# Shaping an antibody against a BON domain-containing protein

The surface this antibody covers on a BON domain-containing protein from Paraburkholderia sprentiae spans two helical stretches, a loop and a strand. It mixes charged side chains, mostly positive, with small residues that leave the backbone accessible.

Target sequence: MSGGAGAAADVEQRAQILPTEPSTRAHKHLAANKADRKLDSSVNKALARADGLDAQNIHVQAKNGEVTLHGSVPEQSQINRATDVASGVKGVTSVKNALKSEPAGN

Starting antibody Fv: VH: QVQLVQSGAEVKKPGSSVKVSCKASGGSLSGGRLGWVRQAPGQGLEWMGVIFLSLGETDYPQRFQGRVTITADESTATAYMELRSLRSDDTAVYYCARIVVDDTGINALLYWGQGTLVTVSS VL: DIQMTQSPSSLSASVGDRVTITCRASDMISSFLNWYQHKPGEAPKLLIYSASNLHTGVPSRFSGSGSGTDFTLTINNLQPEDFATYYCQQSYSTLWSFGGGTKVEIK

All structures, and all judgments of whether binding rises, falls or holds, come from computation rather than measurement. Residues are numbered sequentially along each chain, without an antibody numbering scheme. Each round modifies the parent sequence, meaning the best design so far.

## Round 1: heavy-chain Gly32→Asn

With heavy-chain Gly32→Asn, the antibody is predicted to bind about as tightly as before. This CDR-H1 glycine makes a backbone-to-backbone hydrogen bond with target Asp84, whereas asparagine bonds to target Ser87. Heavy-chain Arg33 gains a bond to the target backbone, but losses include heavy-chain Arg98's salt bridge with target Asp84. These changes may roughly cancel, and the parent sequence stays.

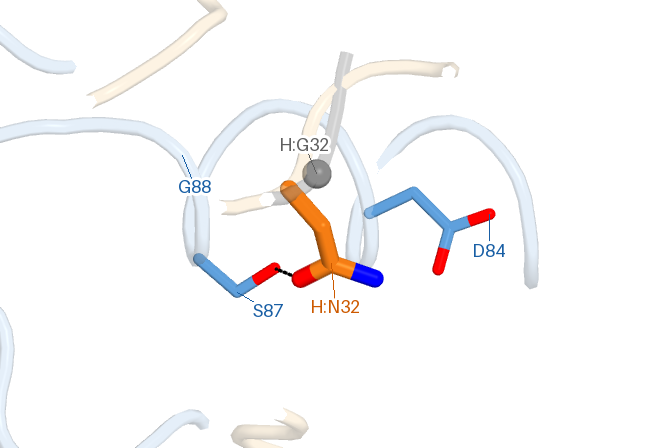
Heavy-chain Gly32→Asn, with the old residue gray, the new side chain orange, and target Asp84, Ser87 and Gly88 blue. In every panel, a dashed line is a polar contact in that particular model; the text counts only contacts that most of the models share.

## Round 2: heavy-chain Leu53→Asp

The computed affinity of the heavy-chain Leu53→Asp variant declines, so leucine stays. Either residue at this CDR-H2 position only grazes target Gly88, and hydrogen bonds are gained elsewhere, so the contacts do not explain the decline.

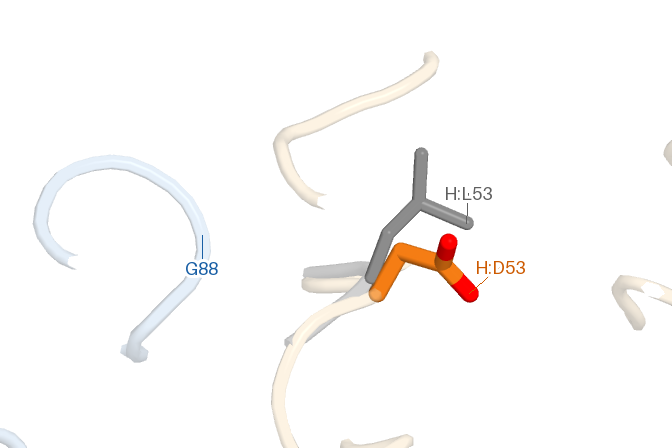
Heavy-chain Leu53→Asp beside target Gly88.

## Round 3: heavy-chain Phe52→Asp, Ser54→Met and Leu55→Ile

Were the antibody to take on heavy-chain Phe52→Asp, Ser54→Met and Leu55→Ile, the expected result would be a large loss of binding. In the parent's CDR-H2, Phe52 lies against target Gly88, Val89 and Lys90, Ser54 hydrogen-bonds to the backbone of target Val85 and Gly88, and Leu55 rests on a helix. The variant cannot be placed reliably and is discarded, with no single substitution identifiable as the cause.

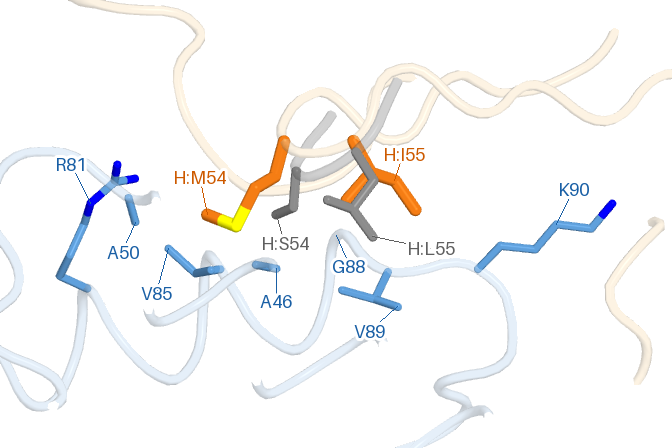
Heavy-chain Ser54→Met and Leu55→Ile overlaid on the parent pose, near target Ala46, Val85 and Gly88.

## Round 4: heavy-chain Phe52→Ala and Leu53→His

If heavy-chain Phe52→Ala and Leu53→His are made, the antibody is predicted to bind far worse. No dependable binding arrangement emerges, and neither is kept. Alanine probably cannot cover the target's Gly88 to Lys90 stretch as the aromatic ring does, though the histidine may also contribute.

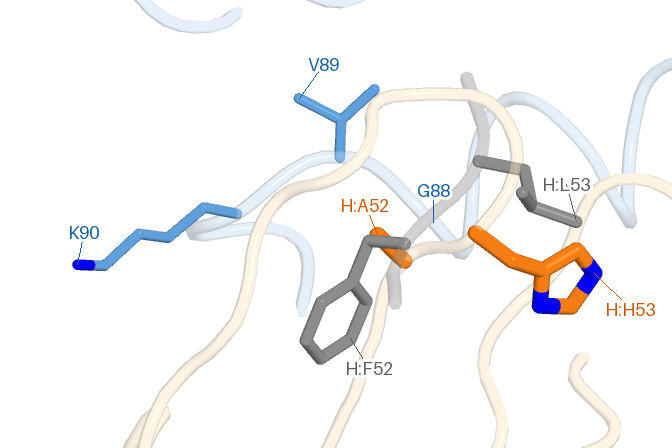
Heavy-chain Phe52→Ala and Leu53→His with target Gly88, Val89 and Lys90.

## Round 5: heavy-chain Gly31→Ser, Gly32→Pro and Arg33→Ile

Carrying heavy-chain Gly31→Ser, Gly32→Pro and Arg33→Ile, the modelled complex appears far less stable. Its geometry is uncertain, and the parent sequence stands. In the parent's CDR-H1, Gly31 skims the target, while Gly32 and Arg33 bond to the backbone of target Asp84 and Ser87, respectively. Proline restricts the loop and isoleucine's side chain cannot hydrogen-bond, so either could upset this fit.

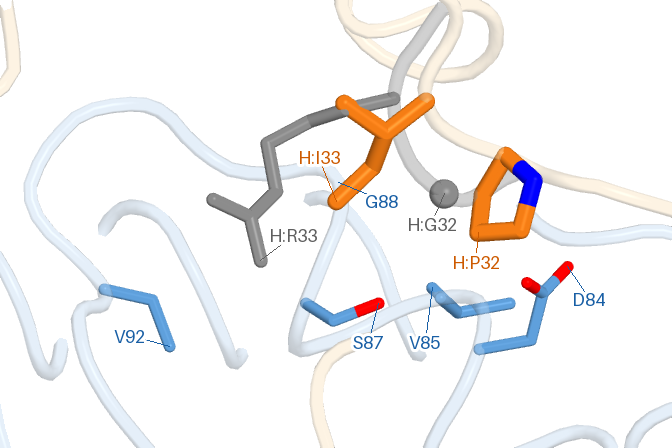
Heavy-chain Gly32→Pro and Arg33→Ile overlaid on the parent pose, near target Asp84, Ser87 and Val92.

## Round 6: heavy-chain Ser30→Asn and Gly32→Ile

The heavy-chain Ser30→Asn, Gly32→Ile form is predicted to grip about as tightly as the parent sequence and is not adopted. Like the serine, asparagine bonds to target Arg81, now through its backbone, while isoleucine gives up the bond to target Asp84. The antibody shifts, and new bonds from heavy-chain Arg33 to the backbone of target Val89 and Val92 may compensate.

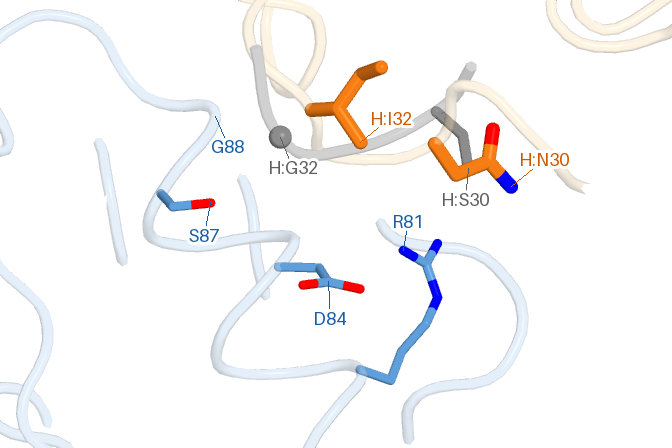
Heavy-chain Ser30→Asn and Gly32→Ile with target Arg81, Asp84 and Gly88.

## Round 7: heavy-chain Leu55→Arg

With heavy-chain Leu55→Arg, predicted binding is far weaker. Leucine nestles against target Ser42, Lys45, Ala46 and Arg49, whereas the arginine variant finds no convincing placement. The likely explanation is that the hydrocarbon stems of the target's lysine and arginine welcome a nonpolar neighbour, while their tips repel another positive charge. Leucine stays.

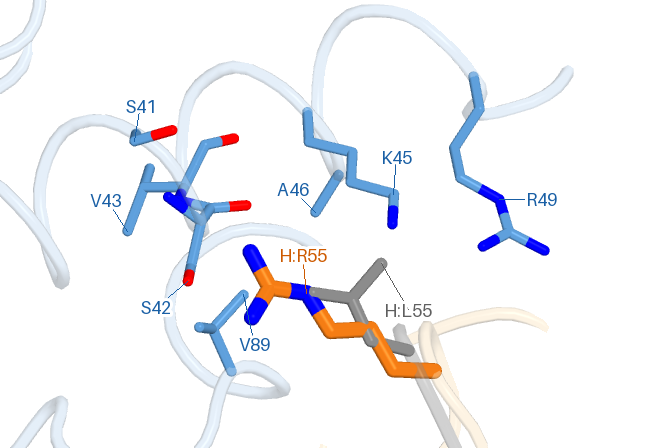
Heavy-chain Leu55→Arg overlaid on the parent pose, near target Ser42, Lys45, Ala46 and Arg49.

## Round 8: heavy-chain Gly32→His and Arg33→Leu

In silico, the heavy-chain Gly32→His, Arg33→Leu variant's predicted affinity falls sharply, and it is set aside. There is no trustworthy structure to inspect. Because position 32 has tolerated larger residues, suspicion falls on losing the arginine that bonds to target Ser87, although histidine is not tested alone.

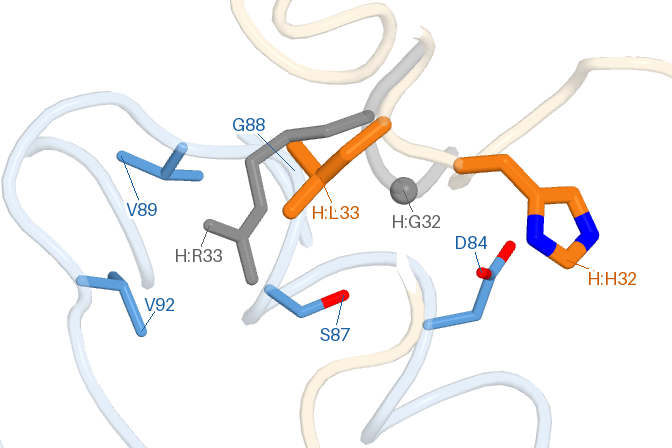
Heavy-chain Gly32→His and Arg33→Leu overlaid on the parent pose, near target Asp84, Ser87 and Val92.

## Round 9: heavy-chain Glu57→Asp and light-chain His55→Leu

Were the antibody to acquire heavy-chain Glu57→Asp and light-chain His55→Leu, binding would be expected to improve. The shorter CDR-H2 acid only brushes target Lys90, which glutamate leans against, and the CDR-L2 position has no consistent target contact with either residue. Heavy-chain Asn107 also loses its bond to target Thr93. The contacts leave the gain unexplained, but both substitutions enter the parent sequence.

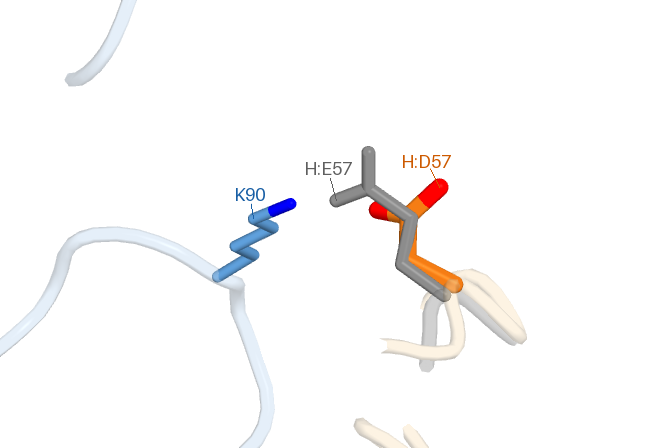
Heavy-chain Glu57→Asp beside target Lys90.

## Round 10: heavy-chain Phe52→Tyr

If heavy-chain Phe52→Tyr is made, the antibody is predicted to bind better. In the current parent, phenylalanine lies against target Lys90 alone, while tyrosine also reaches Val89. Tyrosine keeps the flat ring and adds a hydroxyl, and its broader contact with this target loop plausibly accounts for the gain. It is carried forward.

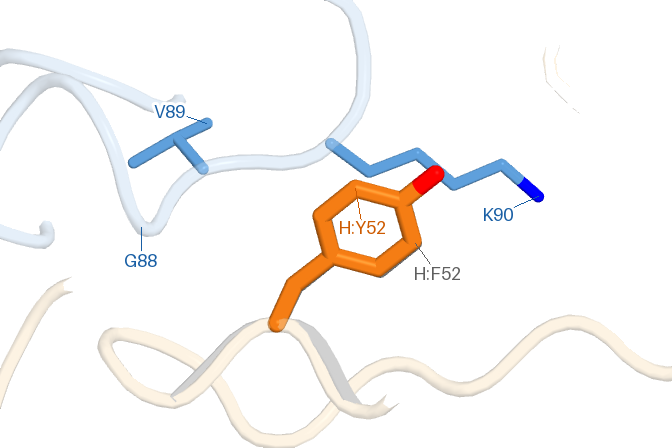
Heavy-chain Phe52→Tyr with target Gly88, Val89 and Lys90.

## Round 11: heavy-chain Gly32→Tyr, Arg33→Met and Ser54→Thr

Carrying heavy-chain Gly32→Tyr, Arg33→Met and Ser54→Thr, the complex is computed to be much less stable, so none is retained. The parent's arginine now bonds to the backbone of target Ser87, Val89 and Val92, whereas methionine merely rests on target Gly88. Tyrosine makes no lasting contact, and threonine keeps the bond to target Val85 but not to Gly88. The antibody shifts and loses its salt bridge with target Asp84, suggesting a broad breakdown of polar contacts.

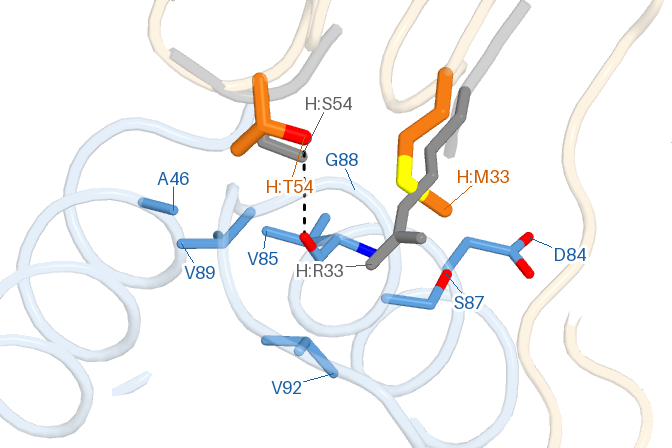
Heavy-chain Arg33→Met and Ser54→Thr with target Val85, Ser87, Gly88 and Val92.

## Round 12: heavy-chain Gly31→Arg and Arg33→His

The heavy-chain Gly31→Arg, Arg33→His form is predicted to grip far less tightly and is dropped. In a shifted pose, the new arginine forms a salt bridge with target Asp84, as does heavy-chain Glu74 with target Arg81. Histidine, however, sits on target Gly88 without arginine's hydrogen bonds. The added charge pairs apparently cannot replace that hold on the backbone.

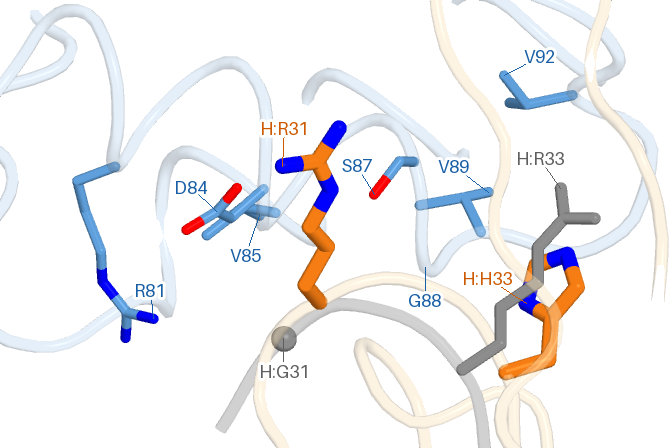
Heavy-chain Gly31→Arg and Arg33→His with target Arg81, Asp84, Ser87 and Gly88.

## Round 13: heavy-chain Tyr52→Glu, Val101→Gln and Asp103→Glu

With heavy-chain Tyr52→Glu, Val101→Gln and Asp103→Glu, modelled binding is much weaker, and the parent sequence remains. In its CDR-H3, Val101 contacts target Thr93 and Ser94, while Asp103 pairs backbones with target Val95 and lies against Lys96. The variant's position is unresolved. Losing the aromatic ring again is a plausible cause, but the longer CDR-H3 side chains may also fit poorly.

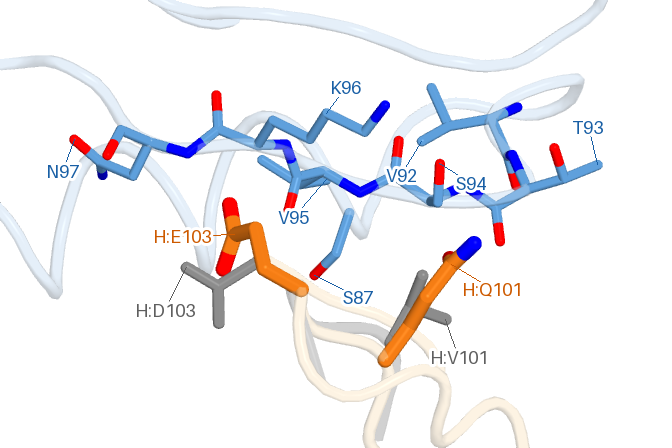
Heavy-chain Val101→Gln and Asp103→Glu overlaid on the parent pose, along target Thr93 to Asn97.

## Round 14: heavy-chain Arg33→Met and Tyr52→Thr

The computed affinity of the heavy-chain Arg33→Met, Tyr52→Thr variant drops steeply, and it is not kept. No credible pose is found, probably because the pair removes both the arginine's hydrogen bonds and the ring's packing around target Val89.

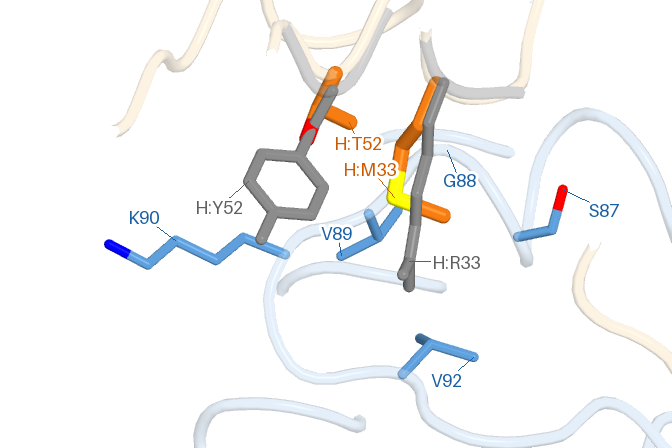
Heavy-chain Arg33→Met and Tyr52→Thr overlaid on the parent pose, near target Ser87, Val89, Lys90 and Val92.

## Round 15: heavy-chain Leu53→Phe and Leu109→Pro, light-chain Trp96→Tyr

Were the antibody to take on heavy-chain Leu53→Phe and Leu109→Pro with light-chain Trp96→Tyr, the predicted result would be better binding. Phenylalanine, like leucine, hardly meets target Gly88, and the other two positions, in CDR-H3 and CDR-L3, make no persistent target contact before or after. Elsewhere, heavy-chain Tyr52 extends onto target Gly88, heavy-chain Asp59 settles against target Lys90, and heavy-chain Asp103 exchanges its bond to target Val95 for one to Asn97. The benefit may therefore be indirect, through loop shape. All three join the parent sequence.

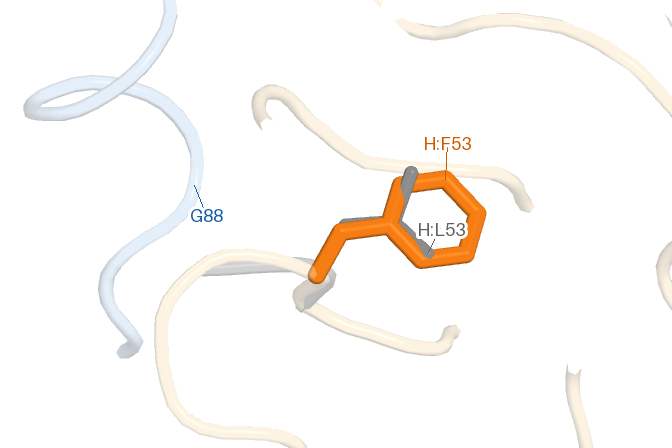
Heavy-chain Leu53→Phe beside target Gly88.

## Round 16: heavy-chain Gly31→Lys and Leu55→Phe, light-chain Phe32→Trp

If heavy-chain Gly31→Lys and Leu55→Phe are made with light-chain Phe32→Trp, the antibody is expected to bind worse. Lysine adds packing against target Arg81, Asp84 and Val85, and the CDR-L1 tryptophan extends from target Thr93 to Ser94. However, phenylalanine lacks leucine's contact with target Arg49, and heavy-chain Ser30 loses its bond to target Arg81. These losses may outweigh the extra packing, and the parent sequence is unchanged.

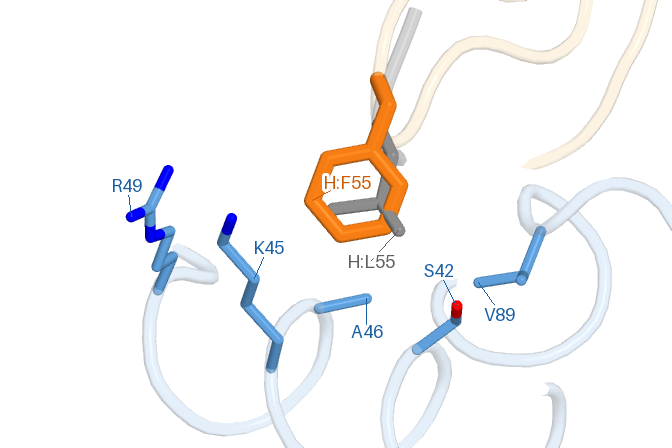
Heavy-chain Leu55→Phe with target Ser42, Lys45, Ala46 and Arg49.

## The resulting design

The best design comes from round 15 and is predicted to bind far better than the starting antibody, with a confidently modelled interface. It carries heavy-chain Phe52→Tyr, Leu53→Phe, Glu57→Asp and Leu109→Pro, plus light-chain His55→Leu and Trp96→Tyr.

Final sequence: VH: QVQLVQSGAEVKKPGSSVKVSCKASGGSLSGGRLGWVRQAPGQGLEWMGVIYFSLGDTDYPQRFQGRVTITADESTATAYMELRSLRSDDTAVYYCARIVVDDTGINAPLYWGQGTLVTVSS VL: DIQMTQSPSSLSASVGDRVTITCRASDMISSFLNWYQHKPGEAPKLLIYSASNLLTGVPSRFSGSGSGTDFTLTINNLQPEDFATYYCQQSYSTLYSFGGGTKVEIK

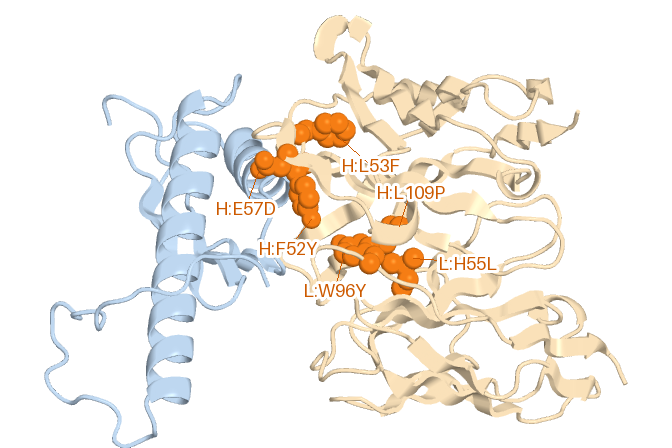
The final complex, with the target pale blue, the antibody pale orange and side chains that differ from the start as orange spheres.

## What this target wants from a binder

The predictions favor an interface built around three heavy-chain positions: arginine at 33 to hydrogen-bond with the backbone of target Ser87 and Val92, an aromatic ring at 52, preferably tyrosine, over target Gly88 to Lys90, and leucine at 55 against the helix bearing target Lys45 and Arg49. The need for the arginine and the ring is inferred from combined substitutions, since every variant lacking either fares far worse.

Around them, the favored design keeps heavy-chain Ser30 and Ser54 as small hydrogen-bonding residues, and pairs heavy-chain Asp59 with target Lys90 and heavy-chain Arg98 with target Asp84. Heavy-chain position 32 can tolerate asparagine or isoleucine, and residues with little direct contact are worth varying. The predictions argue against aspartate at heavy-chain 53, arginine at heavy-chain 55, and trading the hydrogen bonds of heavy-chain Arg33 for extra packing or salt bridges.